The target is an HTH hxlR-type domain-containing protein: MADRHTRVTVNGTSSQEGDCEPDSNVCGLRDVLDRIGDTWSVLVIIQLRLHGRRRFGQLLRSVEGISQRMLTVTLRRLQRDGLISRTVLDTSPPQVEYALTGTGESLTVVLRQLVDWATDNRESIAAARRRWDRGADTPTHSL

Starting nanobody, numbered sequentially along its chain: QVQLQESGGGLVQAGGSLRLSCAASGNYSRILISGWYRQAPGKEREFVAAILLPGGNTYADSVKGRFTISRDNAKNTVYLQMNSLKPEDTAVYYCASWDGSYWGQGTQVTVSS

Predicted complex (target, then binder):
Amino acid sequence: MADRHTRVTVNGTSSQEGDCEPDSNVCGLRDVLDRIGDTWSVLVIIQLRLHGRRRFGQLLRSVEGISQRMLTVTLRRLQRDGLISRTVLDTSPPQVEYALTGTGESLTVVLRQLVDWATDNRESIAAARRRWDRGADTPTHSL
Amino acid sequence: QVQLQESGGGLVQAGGSLRLSCAASGNYSRILISGWYRQAPGKEREFVAAILLPGGNTYADSVKGRFTISRDNAKNTVYLQMNSLKPEDTAVYYCASWDGSYWGQGTQVTVSS
């Protein structure tokens, strides 16, 4: 809770380029970019693309390193954006399954292309970072 | 342009083992997300296994504990080690990108009882 009041961790900087209005195309694009930039969201989407329908426990075991709390948050965000569906099965006891929606499925094609690009440019990006970091090792400045 | 080529299929007795290979050519540095699928006659194609990073390896429930996926980065090759094979594993095995956009030609695996 305290971190929501700090300048560096709160969403205060999210409105620096002019506030995103709820119904604008800019808000929709920003939301999608936030999901593809979130590693947990991408990994959950990939697991559902590969396996199809999965229960929470199956996802928790499949996405290496994710906590139960983070998986809960991730699934909620993906569901809110209409990228996954949550279905309560009529079983005894009731089972909950998650699956990609049609929108989520179509996003996987875009994600593969992004991963392809990142992989193809991995060494170029690493080299640029090393050049920058060698400059940052001097006592002259940051950036 | 990504090209995928499977090899290592064949005929094996139940309880036996096979090792499939998937070689990627061109600029296929994305081998880390490549997967294996299979299709038996008259059935839908189904997921078998995939290599993910940083997410690790993932397997279909029907093969978990019996199949192991691995990679050799130097050879740009992904392997599927299949142990304790059952007649139900008989299928054409395909190497594919995880999103299904690229597929190999397939290699036949036949497990006799």

All structures and outcomes here come from comparing computed predictions, not from measurements.

Q: Does R30Y/A50I/Y102A cost the nanobody any binding to the target?

A: Yes, predicted binding falls sharply. Binder Arg30 originally forms a salt bridge with target Asp116, while Ala50 and Tyr102 rest against target Leu50 and Arg112. The variant cannot be placed reliably, and no single edit can be blamed. The starting design remains the baseline.

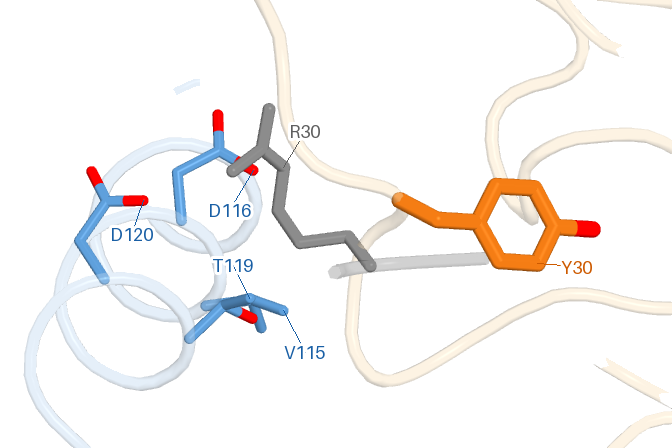
R30Y near target Asp116 and Thr119, with the old side chain gray, the new one orange and target residues blue. The close-ups each come from a single predicted structure, whose polar contacts are dashed; only those that persist from model to model count as bonds in the text.

Q: Rate L32G/G55Y/G56S: helps, hurts, or neutral?

A: It helps predicted binding and becomes the baseline. Binder Leu32 has no stable partner, whereas the Gly32 backbone hydrogen-bonds to target Thr119. Replacing glycines that only graze target Glu64, Tyr55 lies against target Thr39 and Leu43, and Ser56 hydrogen-bonds to Glu64. Any of the three edits may contribute.

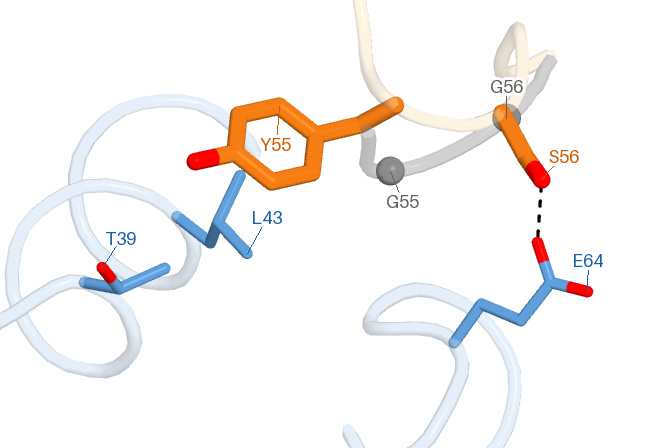
G55Y/G56S with target Thr39, Leu43 and Glu64.

Q: How should S56D/T58E/W98M rank against the baseline?

A: Below it in predicted binding. Binder Asp56 trades a hydrogen bond for likely repulsion from target Glu64, and Met98 lacks tryptophan's contacts with target Ile46 and Leu111. Glu58 keeps the hydrogen bonds to target Gln47 and His51, but binder Asp61 loses its salt bridge to target Arg54.

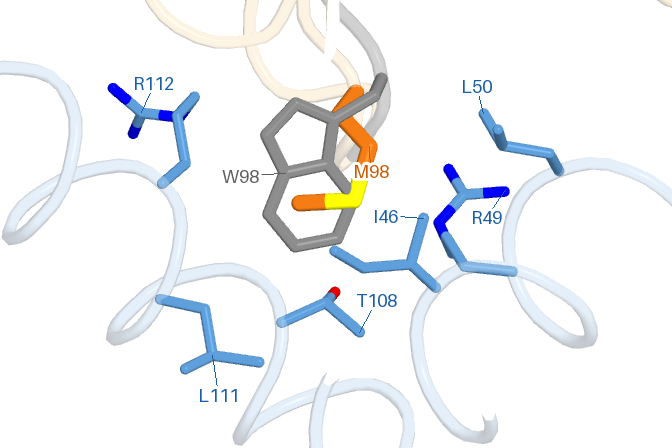
W98M among target Ile46, Arg49, Leu111 and Arg112.

Q: Indicate whether Y102S raises, lowers, or preserves binding.

A: It lowers predicted binding. Tyr102, in the binder's CDR3 loop, leans on target Arg112, while serine finds no lasting contact. Aromatic rings pair well with arginine's flat, charged end, which may explain the loss.

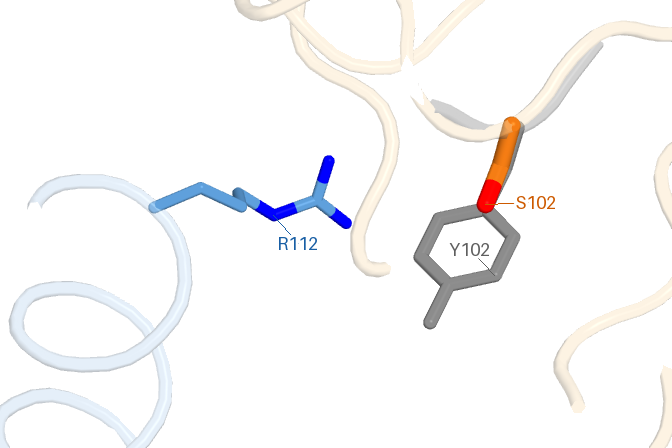
Y102S beside target Arg112.

Q: Might Y28R/I33G/D99Y make this a weaker binder?

A: Yes, a far weaker one, as modelled. Binder Arg28 gains a salt bridge to target Asp120, and Tyr99 hydrogen-bonds to the target backbone. However, Asp99's salt bridge to target Arg112 and Ile33's contact with target Val115 disappear, and these losses plausibly outweigh the additions.

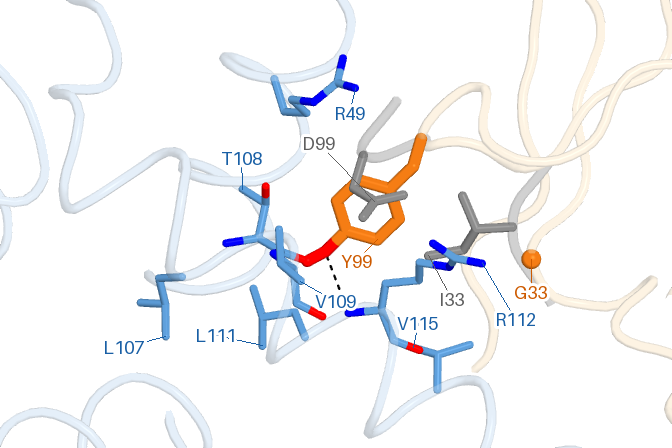
I33G/D99Y with target Arg49, Thr108, Arg112 and Val115.

Q: Is the Y102W variant going to bind the target worse?

A: Yes, it is predicted to. Tryptophan only skims target Arg112, and binder Asp99 loses contact with target Thr108. An aromatic ring alone seems insufficient here, with tyrosine's shape probably fitting better.

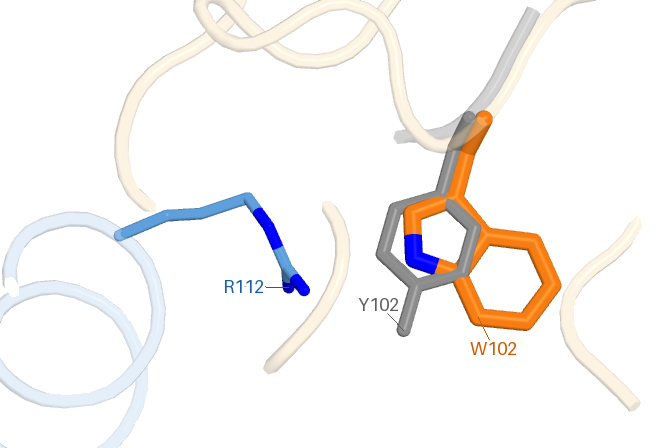
Y102W beside target Arg112.

Q: Does S101R cost anything in binding?

A: Yes, predicted binding drops. Binder Ser101 lightly brushes target Val109 and Arg112, and arginine brushes only Val109. Positive charge near Arg112 may be unwelcome, though the contacts explain little.

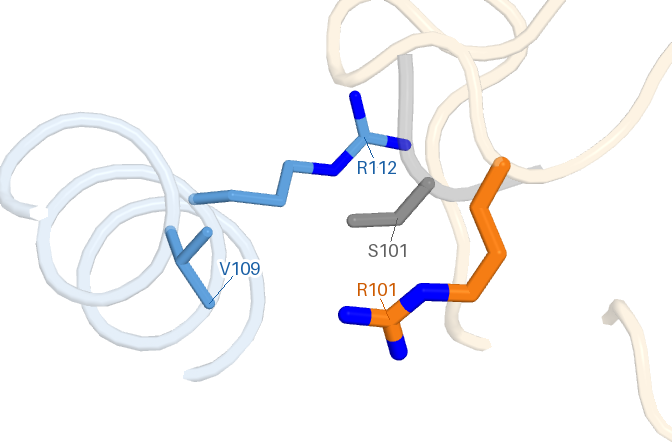
S101R near target Val109 and Arg112.

Q: Is G100R helpful, harmful, or neutral?

A: Helpful to predicted binding, so it joins the baseline. Binder Gly100 hardly reaches target Arg49, whereas Arg100 lies along it and hydrogen-bonds to its backbone. These gains apparently outweigh both the nearby like charges and binder Tyr55's lost contact with target Thr39.

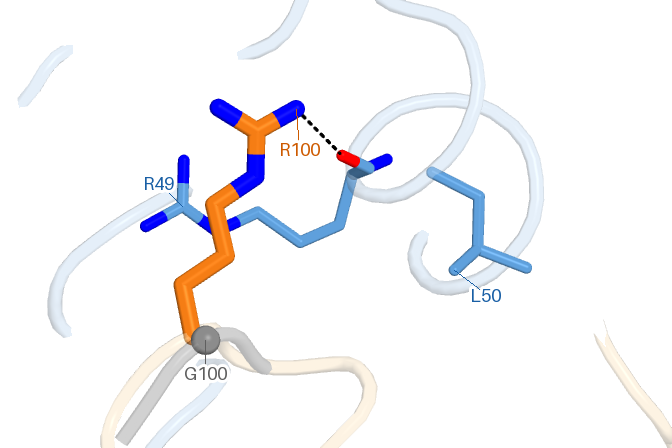
G100R with target Arg49 and Leu50.

Q: Where does Y28N/A50Y/Y55I rank against the baseline?

A: Far below it in predicted binding. Binder Tyr50 and Ile55 still meet target Leu50 and Leu43, respectively. Position 28 loses a faint contact with target Asp116, and binder Thr58 loses its hydrogen bond to target His51. Crowding at position 50 is possible, but the contacts leave so large a drop mostly unexplained.

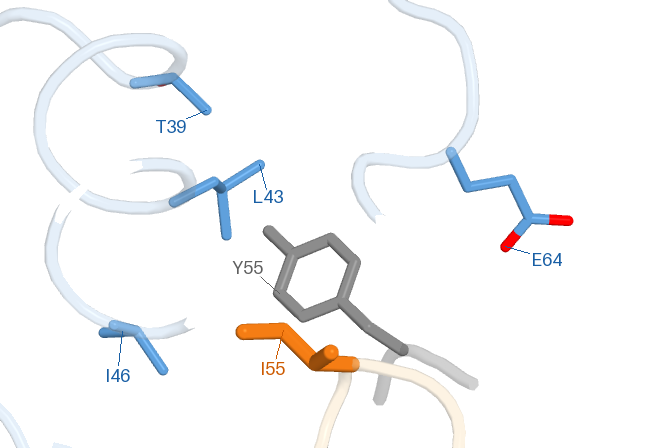
Y55I near target Thr39, Leu43, Ile46 and Glu64.

Q: Does R30W/Y59S/D99G raise, lower, or preserve binding?

A: It greatly lowers predicted binding. Binder Gly99 gives up the salt bridge to target Arg112 and the backbone hydrogen bond to target Arg49. Trp30 loses arginine's contact with target Thr119, while position 59 stays marginal beside target His51. Removing Asp99 is again a suspect, though never tested alone.

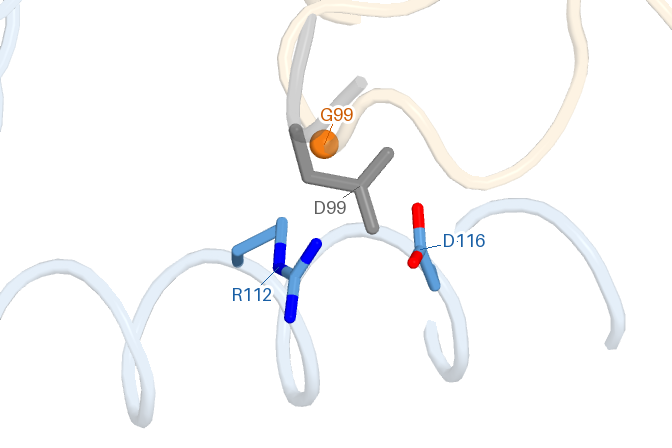
D99G near target Arg112 and Asp116, with the old binder laid onto the new pose.

Q: Would G32T/S56R/T58F weaken the binder?

A: Yes, predicted binding is much weaker. Binder Phe58 exchanges a hydrogen bond to target His51 for hydrophobic contacts with Leu43, Ile46 and Leu50. Thr32 hydrogen-bonds to target Asp116, and Arg56 grazes target Leu43 instead of Glu64. The pose shifts, and binder Tyr55, Trp98 and Asp99 each lose some packing, suggesting that the added bulk disrupts the fit.

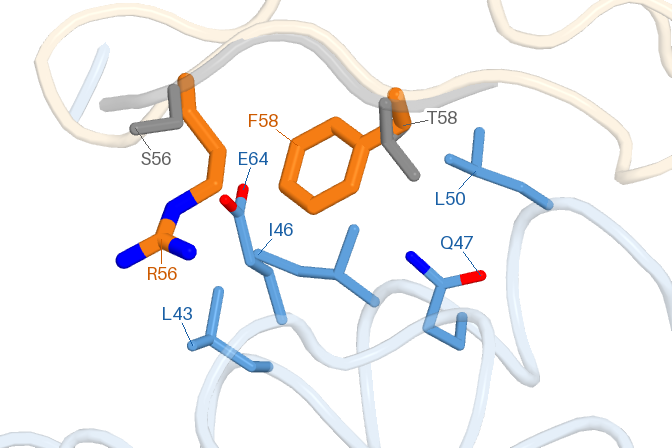
S56R/T58F near target Leu43, Ile46 and Leu50, with the old binder overlaid on the new pose.

Q: Will the S97N variant bind worse?

A: Yes, far worse in the prediction. Both side chains make only glancing contact with target Arg112, and binder Ser101 even gains a hydrogen bond to it. The contacts do not explain this result; perhaps the small serine supports the shape of CDR3.

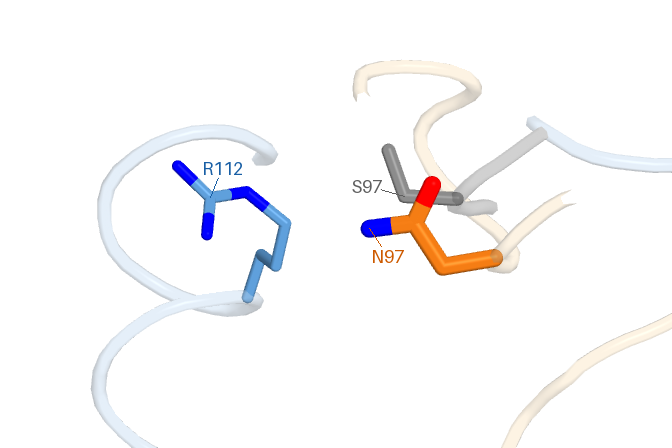
S97N beside target Arg112.

Q: Does T58S carry a cost in binding?

A: No, predicted binding roughly holds, and the baseline keeps Thr58. Serine preserves the hydrogen bond to target His51 and adds one to Gln47. The shared hydroxyl seems to matter more than threonine's methyl group.

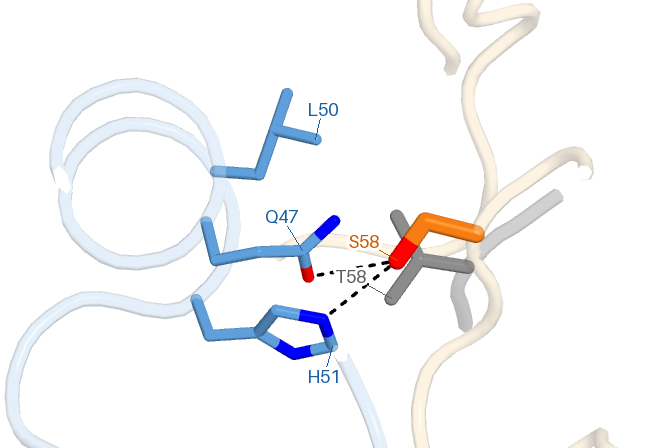
T58S with target Gln47, Leu50 and His51.

Q: Rate W98E: helps, hurts, or neutral?

A: It hurts predicted binding severely. Binder Trp98 nestles among target Ile46, Arg49, Thr108, Leu111 and Arg112, whereas glutamate yields no dependable pose. Despite the flanking arginines, this pocket probably needs a hydrophobic occupant.

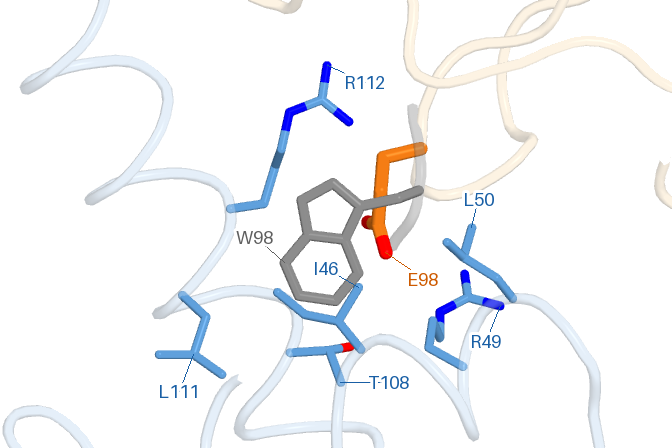
W98E among target Ile46, Arg49, Leu111 and Arg112.

Q: How does Y102P rank against the baseline?

A: Below it in modelled binding. Proline loses tyrosine's contact with target Arg112, and binder Asp99 parts from target Thr108. Like serine and tryptophan, it may suffer from failing to sit against that arginine.

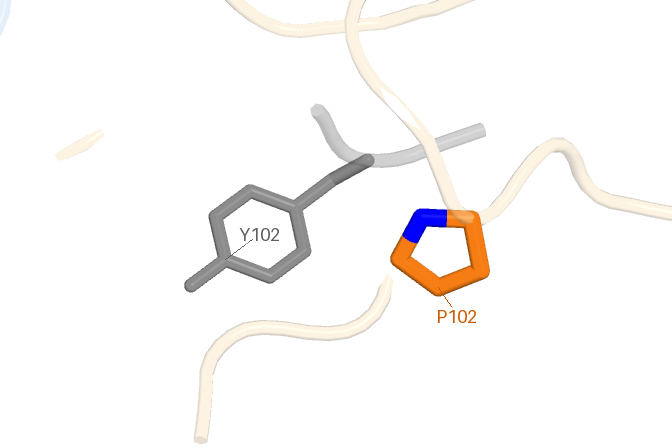
Y102P, with the old binder superimposed on the new pose.

Q: Indicate whether W98F raises, lowers, or preserves binding.

A: It raises predicted binding and enters the baseline. Phenylalanine keeps contact with target Ile46, Leu111 and Arg112, trading Arg49 and Thr108 for Leu50. The smaller ring may seat better in the hydrophobic pocket. Elsewhere, the binder's Gly32 backbone hydrogen-bonds to target Asp116, and Ser56 settles against target Glu64.

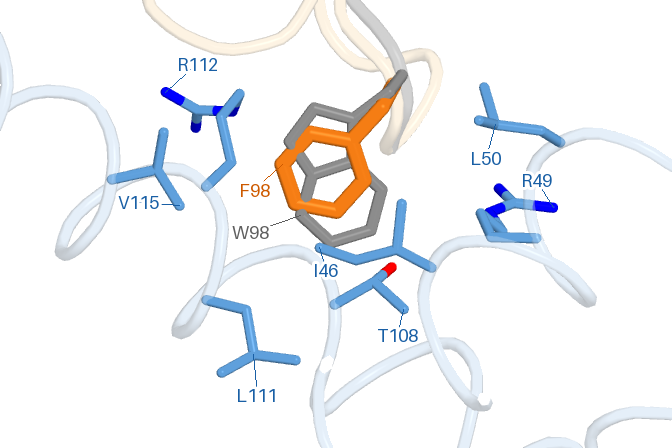
W98F among target Ile46, Leu50, Leu111 and Arg112.

Q: Might Y28N/F98V/S101E make the binder weaker?

A: Yes, it is expected to be weaker. Binder Val98 retains target Leu50 and Arg112 but misses Ile46 and Leu111, and position 28 remains peripheral near target Asp120. Glu101 adds a salt bridge to target Arg112, which may be too little to offset an underfilled pocket.

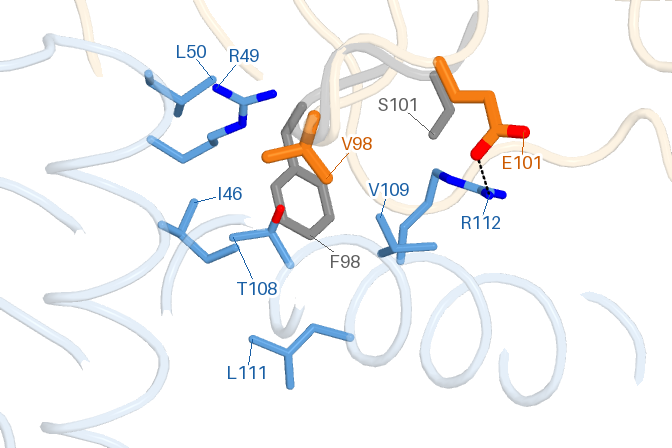
F98V/S101E with target Ile46, Leu50, Leu111 and Arg112.

Q: Is Y28E going to make binding worse?

A: No, predicted binding is about equal, and Tyr28 stays. Either side chain scarcely meets target Asp120, which fits a minor role for this CDR1 position. A new backbone hydrogen bond from binder Arg30 to Asp120 brings no clear benefit.

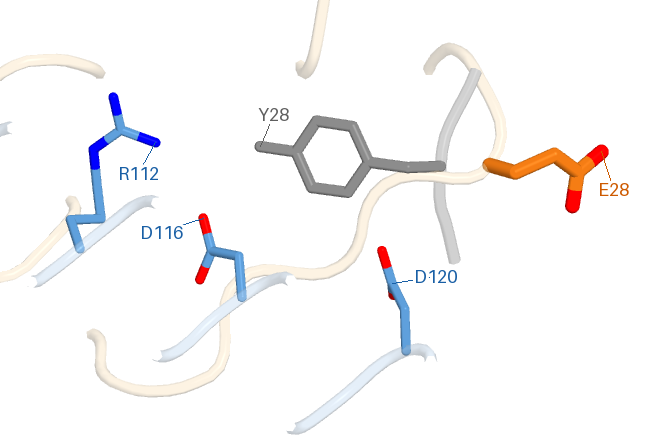
Y28E near target Arg112, Asp116 and Asp120.

The best design carries L32G/G55Y/G56S/W98F/G100R and is predicted to bind far better than the start, with a confidently modelled interface: QVQLQESGGGLVQAGGSLRLSCAASGNYSRIGISGWYRQAPGKEREFVAAILLPYSNTYADSVKGRFTISRDNAKNTVYLQMNSLKPEDTAVYYCASFDRSYWGQGTQVTVSS

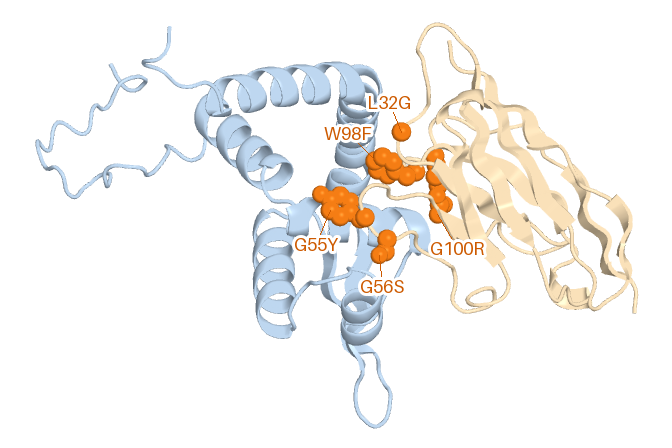
The final complex, with the target pale blue, the binder pale orange and changed side chains as orange spheres.

The predictions favor a CDR3 with an aromatic ring at position 98, preferably phenylalanine, against target Ile46, Leu50 and Leu111. Around it, they favor binder Arg100 along target Arg49, Tyr102 against target Arg112, and a small serine at 97. Binder Asp99's salt bridge to Arg112 also appears worth keeping.

Outside CDR3, a small hydroxyl side chain at binder position 58 suits target Gln47 and His51. Evidence from combined edits supports Gly32 for backbone hydrogen bonding, hydrophobic Ile33 against target Val115, small Ala50 by target Leu50, aromatic Tyr55 by target Leu43, and polar Ser56 by target Glu64.

The predictions disfavor glutamate at binder position 98, asparagine at 97, arginine at 101 and every tested replacement of Tyr102. Variants that add contacts while sacrificing established ones often fare worse.